# Side-chain replacements in a minibinder against a DUF3256 family protein

The target was a DUF3256 family protein from unclassified Prevotella.

Target sequence: MKKLICFVALAFMMTININAQRKMAALFKEMPDSILSVLTKNNRLDMIDFMDAKMKAQVTNLLEGKSEMTMLSDDSLKIKMSDVMSIKMMVVDAKEEYDSCKQVVCMISTYTIPSTGDYESIVNYYSVKWHPLENPNLVVPLAPVPTSFKHDEKVMSTKPVY

Starting binder sequence: MKSLSSISSKEFLRLLRRVRSAVSDFYENGGKEARNEALLLMQAAMDIAVKNGVSPSSVEKLFKNFDISSLDEQSEDALKALAEQMAKQ

Modelled complex:
């Protein structure tokens, strides 16, 4: 094998490694069903295909309701899961490795009470292998005010921090 | 429009008992299908509770107690308390 061919292949692999670990769509396709149990794997694949085709990414979920992916970028997505719940996922940078990667997934689940418009958010973190993480060491921490998941059970929290 | 998607506090209590039974089945027998059924019922109960003005934090706290102490008699009182909270909405 010629040295020039080896050098080009090595440089290409280095470039791919820098960018490939941040693809939200690939992470979402690989996600275990248990993390968003209302969506089947086929639901998730259809959402991605519809977004790629610039179509309305609406599916019928396992509760016989409609769920719709409303945004998909290289590092984030949004899904309206039901009339009362939506999620946002983001690939974010960490200061240390989790499952051999310095990126983690932040998932924000926002519930809105239709009668008042009040809402509350729950934040979960996962490694790129979808292992749950508790309080990962992020490069950009979540803003201290307001956080998701207010402990006052009688009061909905403010909007998610990002 | 309330009649199409609304649920009585008695019907909600019945759903909460189904969630508890599904969680108990998962803890006793394990398996992906039992886990997925319990998680699906939990999400259905959460969505219904929020639709009727119940805080998602109250529902999540109840479900966390299933993971720790499932099916004791104290959990039945907690289910009734949450259903009563919904009735006050």
């Amino acid at each position: 094998m010629k040295k020039l061919i080896c050098f080009v292949a090595l440089a290409f692999m280095m470039t791919i490694n820098i960018n490939a670990q941040r693809k939200m769509a690939a992470l979402f396709k690989e996600m275990p069903d248990s993390i968003l149990s209302v969506l089947t794997k086929n639901n998730r694949l259809d959402m991605i295909d519809f977004m790629d085709a610039k179509m309305k990414a609406q599916v019928t979920n396992l509760l016989e309701g409609k769920s719709e992916m409303t945004m998909l970028s290289d590092d984030s997505l949004k899904i309206k899961m039901s009339d009362v719940m939506s999620i946002k996922m983001m690939v974010v940078d960490a200061k240390e490795e989790y499952d051999s990667c310095k990126q983690v997934v932040c998932m924000i689940s926002t519930y809105t009470i239709p009668s008042t418009g009040d809402y509350e958010s729950i934040v979960n973190y996962y490694s790129v292998k979808w292992h749950p993480l508790e309080n990962p060491n992020l490069v950009v921490p979540l803003a201290p005010v307001p956080t998701s998941f207010k402990h006052d059970e009688k009061v909905m929290s403010t909007k998610p921090v990002y | 429009m309330k009649s199409l998607s609304s649920i009585s506090s008695k019907e909600f209590l019945r759903l909460l008992r189904r969630v508890r039974s599904a969680v108990s089945d998962f803890y006793e027998n394990g398996g992906k299908e039992a886990r997925n059924e319990a998680l699906l019922l939990m999400q259905a109960a959460m969505d219904i509770a929020v639709k009727n003005g119940v805080s998602p934090s109250s529902v999540e706290k109840l479900f966390k107690n299933f993971d720790i102490s499932s099916l004791d008699e104290q959990s039945e009182d907690a289910l009734k308390a949450l259903a009563e909270q919904m009735a006050k909405q």

Nothing here was measured: the structures and the effects on binding are all computed predictions.

## Trial 1: L39F+S58T

In the starting design, the first parent, binder L39 on helix 2 rested against target S34, while S58 on helix 3 had no consistent partner. Predicted affinity was far lower with these replacements, and both were dropped. The variant could not be placed reliably on the target, so no contacts explained the loss.

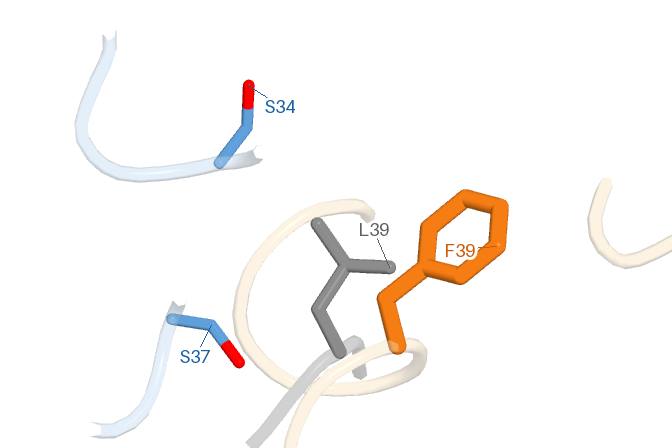
L39F overlaid on the parent's pose near target S34 and S37, with the old side chain gray, the new one orange and target residues blue. Each close-up shows one of several predicted models, with close polar atoms joined by dashes; the discussion ignores those that don't recur across predictions.

## Trial 2: D47W+G53I

Binder D47, on helix 2, hydrogen-bonded to target S82 and touched V84; the binder's loop residue G53 grazed target I113. The pair was predicted to be very damaging and was discarded. No dependable binding mode emerged. Tryptophan may have been too large, or the loop may have needed glycine's backbone freedom.

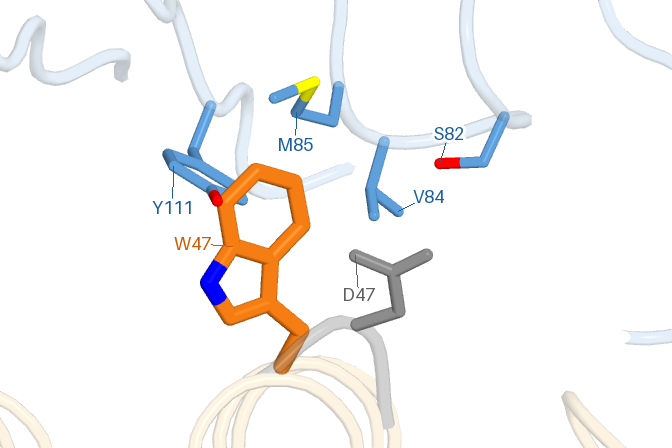
D47W overlaid on the parent's pose, with target S82, V84, M85 and Y111.

## Trial 3: R35L+E60Q

R35 on binder helix 2 lay against target S34, and E60 on helix 3 against target I122. Together the replacements were expected to hurt binding, so the parent stayed. The binder shifted, with Q60 still touching target I122 but L35 making no lasting contact. Leucine perhaps lacked the reach and polarity for that site.

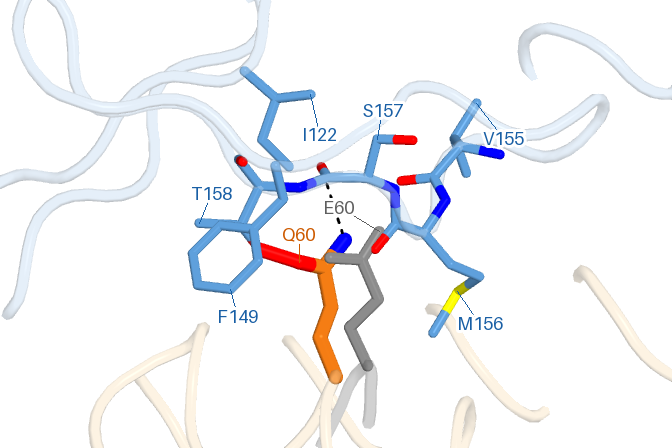
E60Q with target I122, F149, V155, M156, S157 and T158.

## Trial 4: R35K+L39F

Binder R35 and L39, a helical turn apart, both leaned on target S34. This combination was predicted to impair binding severely and was not kept. Both new side chains still reached that serine, but the binder had moved. L39F had now appeared in two large losses, suggesting that a bulky ring fitted poorly here, although it was never tested alone.

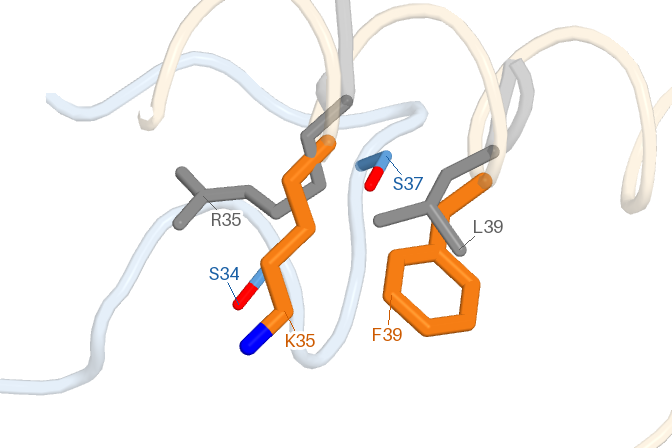
R35K+L39F beside target S34 and S37.

## Trial 5: R35L+Q43G

Binder R35 touched target S34, while Q43, midway along helix 2, met target V38 and hydrogen-bonded to Y111. The variant had much lower predicted affinity, leaving the parent in place. Its position on the target was uncertain. Glycine cannot make glutamine's side-chain contacts and tends to destabilize helices, which plausibly added to any cost of R35L.

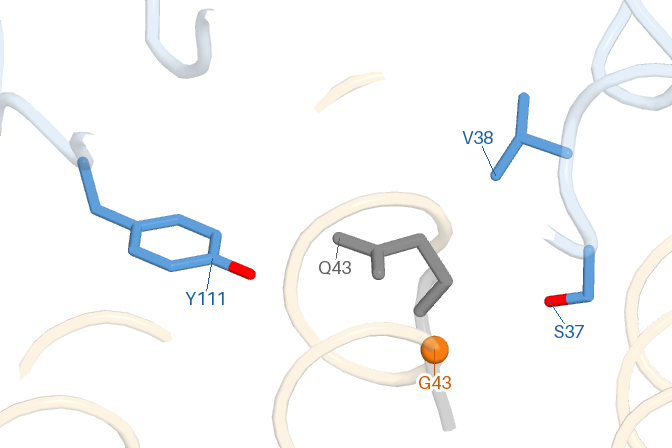
Q43G with target S37, V38 and Y111.

## Trial 6: L39I+K51E+K61E

On binder helix 2, L39 contacted target S34 and K51 contacted target V84; on helix 3, K61 formed a salt bridge with target E153. The set was expected to hurt binding badly and was rejected. No convincing complex was modelled. Reversing two positive charges may have caused repulsion, particularly at target E153, though isoleucine could also have contributed.

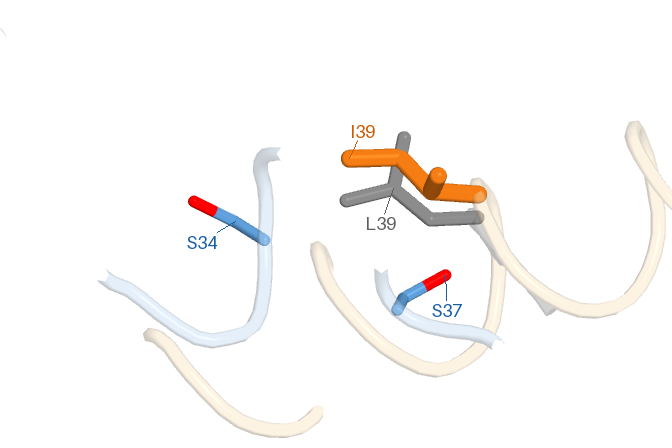
L39I next to target S34 and S37.

## Trial 7: A44V+P56R

Binder A44 on helix 2 sat against target L63, and P56 at the start of helix 3 against target Y111 and E120. Predicted affinity fell far below the parent's, and neither replacement was retained. With no trustworthy arrangement to inspect, crowding where two compact residues had fitted was only a guess at the cause.

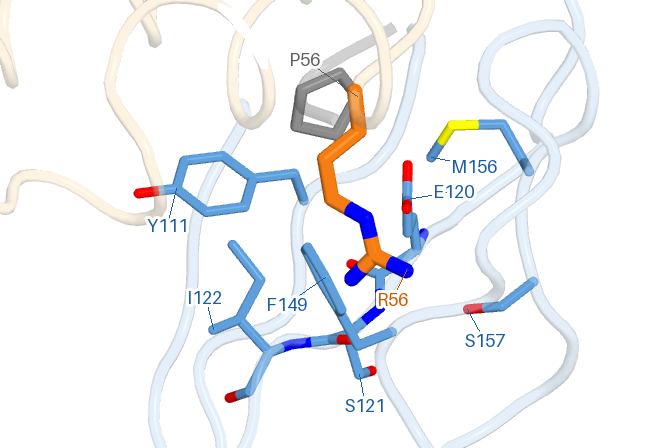
P56R overlaid on the parent's pose, among target residues including Y111, E120, I122 and F149.

## Trial 8: L39N

Binder L39, the leucine against target S34, became a polar residue of similar size. This was predicted to improve binding, and the variant became the parent. N39 hydrogen-bonded to the backbone of target S34, and binder E60 gained a hydrogen bond to target T158. As the only replacement, L39N earned the credit. Its amide probably suited an exposed stretch of backbone, where leucine, isoleucine and phenylalanine side chains could offer no such bond.

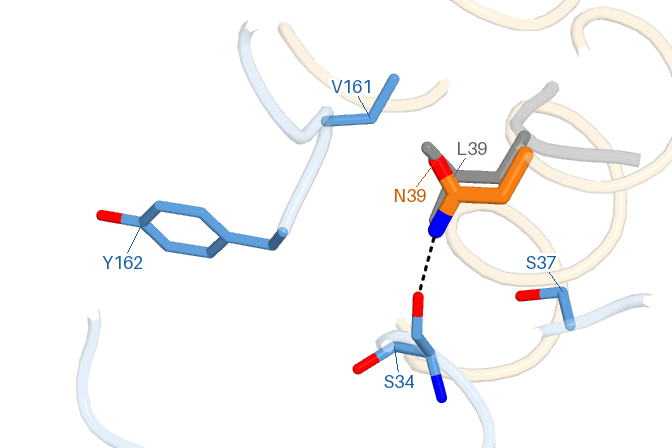
L39N with target S34, S37, V161 and Y162.

## Trial 9: Y27E+R35Y+S57Y

In the new parent, Y27 on helix 1 had no regular contact, R35 touched target S34, V161 and Y162, and S57 on helix 3 hydrogen-bonded to target E120 through both backbone and side chain. The trio was predicted to be highly damaging and was set aside. The binder's placement became unreliable. Tyrosine probably could not reproduce serine's close bonding geometry, but the other replacements remained suspects too.

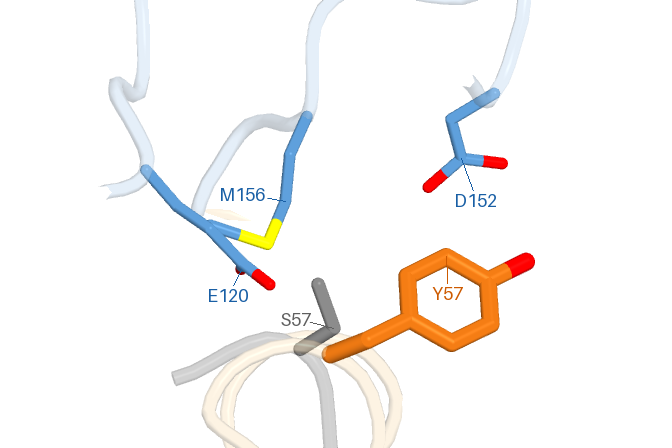
S57Y overlaid on the parent's pose, near target E120, D152 and M156.

## Trial 10: K32E+A38V

Both positions lay on binder helix 2, where K32 had no stable partner and A38 touched target V161. Predicted affinity was higher, and both replacements joined L39N in the parent. The contacts did not explain the gain: E32 found no steady partner either, and V38 only brushed target V161.

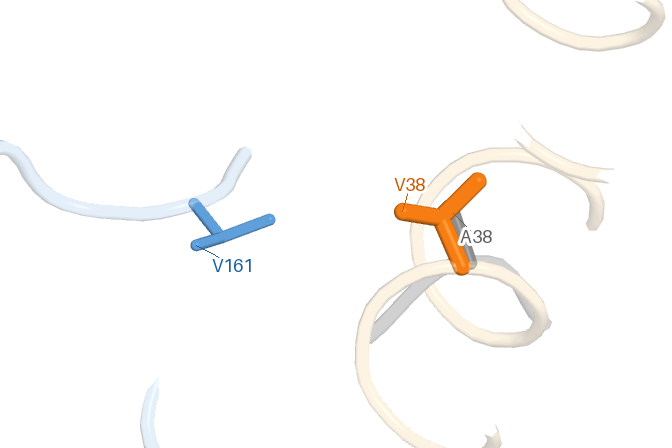
A38V beside target V161.

## Trial 11: V23I+A44R

Binder V23 on helix 1 made no persistent contact, whereas A44 nestled against target L63. The pair was predicted to impair binding and went no further. I23 reached target Y162, R44 stayed on target L63, and binder N36 gained a hydrogen bond to the backbone of target S34. However, binder R35 lost target Y162, and binder L40 lost target L62. Fitting a long, charged arginine beside the target's leucines may have disturbed the neighboring packing.

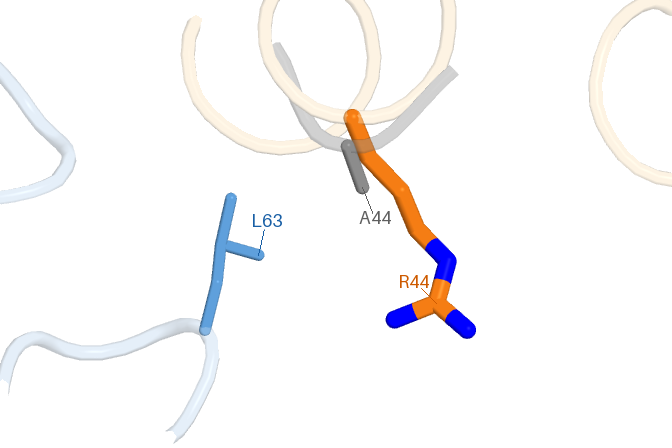
A44R beside target L63.

## Trial 12: Y27K+D47E+K51E

Binder Y27 had no lasting contact, D47 hydrogen-bonded to target S82, and K51 formed a salt bridge with target D83; the latter two also touched target V84. With all three replaced, predicted affinity was lower, so the parent stood. E47 kept aspartate's contacts and E51 still met target V84, but the salt bridge vanished, the binder shifted, and its R35 lost target Y162. An acid facing target D83 was a likely liability.

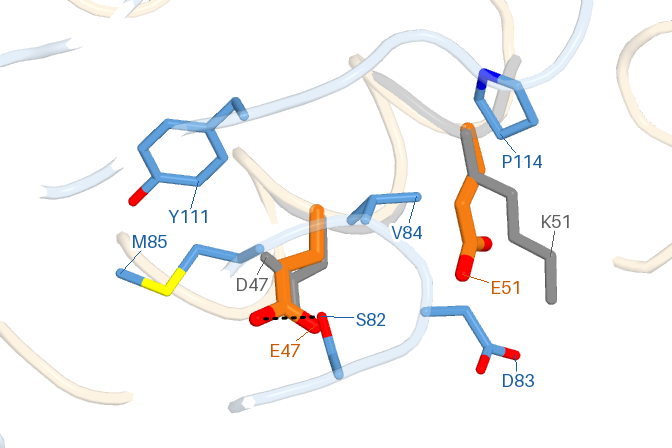
D47E+K51E with target S82, D83, V84, M85, Y111 and P114.

## Trial 13: N36A+D47F+E60Q

Binder N36 on helix 2 skimmed target D33, S34 and S37. Binder D47 engaged target S82 and V84, while E60 by now only grazed target M156 and S157. The combination was predicted to be advantageous and became the parent.

In a shifted pose, A36 lay against target S34 and hydrogen-bonded through its backbone to target S37. F47 traded aspartate's hydrogen bond for packing across target L63, S82, V84, M85 and Y111, and Q60 lightly touched target I122. Binder E32 gained a hydrogen bond to target S34, and N39 added packing on that serine and a bond to the backbone of target I35, although binder S57 lost its backbone bond to target E120. Alanine may have let the helix settle closer while phenylalanine suited a largely hydrophobic patch, but the contributions were not separated.

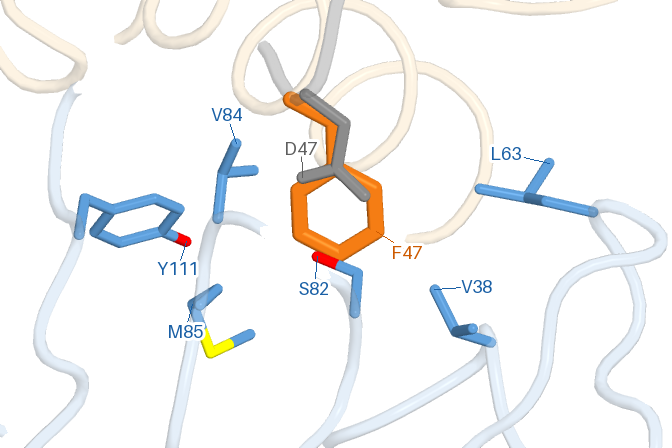
D47F with target V38, L63, S82, V84, M85 and Y111.

## Trial 14: F47Q

Binder F47 covered target L63, S82, V84, M85 and Y111. Glutamine was predicted to be tolerated, with affinity about unchanged, and the parent kept phenylalanine. Q47 hydrogen-bonded to target S82 and touched V84 and M85, while binder K51 lost its salt bridge to target D83. The ring thus seemed dispensable, with a hydrogen bond perhaps compensating for reduced packing.

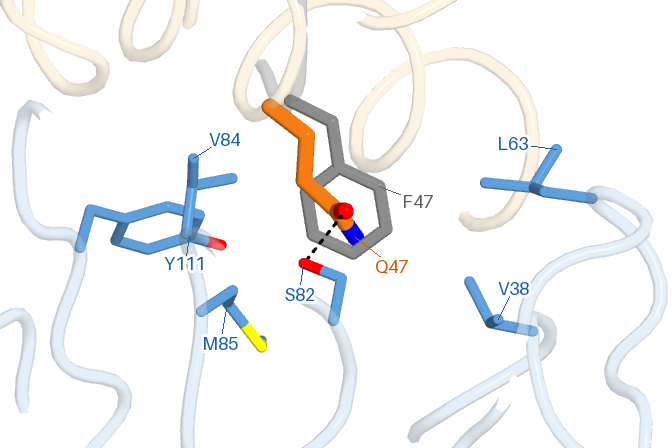
F47Q with target V38, L63, S82, V84, M85 and Y111.

## Trial 15: F63Y

F63, in a binder loop, made only glancing contact with target V161. Adding a hydroxyl was expected to hurt binding greatly, and the parent was retained. Y63 had no steady target partner. Binder F47 gained contact with target V38, but binder N39 lost its packing on target S34 and its bonds to the backbone of I35 and S37. The hydroxyl may have disrupted the binder's own packing and so altered the interface indirectly.

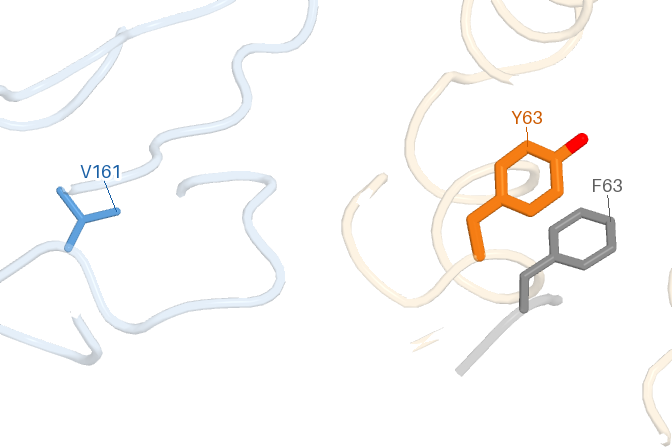
F63Y near target V161.

## The resulting design: K32E+N36A+A38V+L39N+D47F+E60Q

The best design came from trial 13. Its predicted affinity was far higher than the starting design's, and its interface was modelled with confidence.

Final binder sequence: MKSLSSISSKEFLRLLRRVRSAVSDFYENGGEEARAEVNLLMQAAMFIAVKNGVSPSSVQKLFKNFDISSLDEQSEDALKALAEQMAKQ

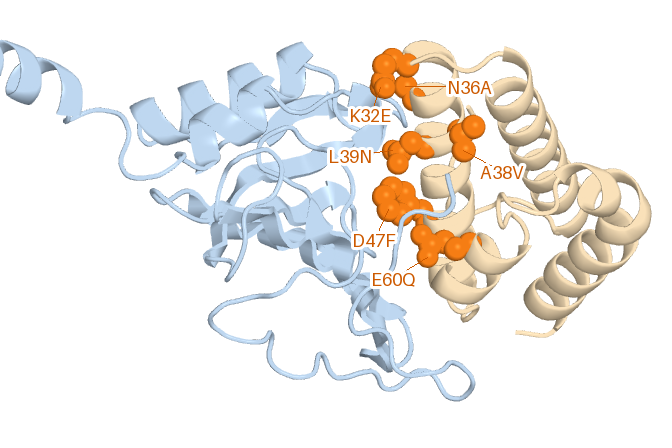
The whole final complex, with the target pale blue, the binder pale orange and side chains that differ from the start as orange spheres.

## What this target wants from a binder

The predictions favored a helix 2 with polar groups facing target S34 to S37. The clearest evidence was for asparagine at binder position 39, bonding to the target's backbone. Nearby, binder E32 bonded to target S34, a small A36 sat against it, and R35 bonded to the backbone of target Y162, a residue also touched by binder F26 and V38.

Farther along, the favored surface was mostly hydrophobic. Binder L40, A44, M46, F47 and V50 covered the target patch around V38, L63, V84 and Y111, with binder Q43 bonding to that tyrosine. Position 47 accepted uncharged phenylalanine or glutamine about equally. The target's acids were met by a positive binder K51 at D83, and by compact binder S55, P56 and S57 at E120.

The predictions disfavored phenylalanine or isoleucine at binder position 39, glycine at 43, larger residues at 44, 56 and 57, tryptophan at 47, acids at 51 and 61, and replacing R35. All of these came in combinations, so individual blame remained uncertain. The one warning from a lone replacement was F63Y: even a residue that hardly met the target mattered greatly to predicted binding.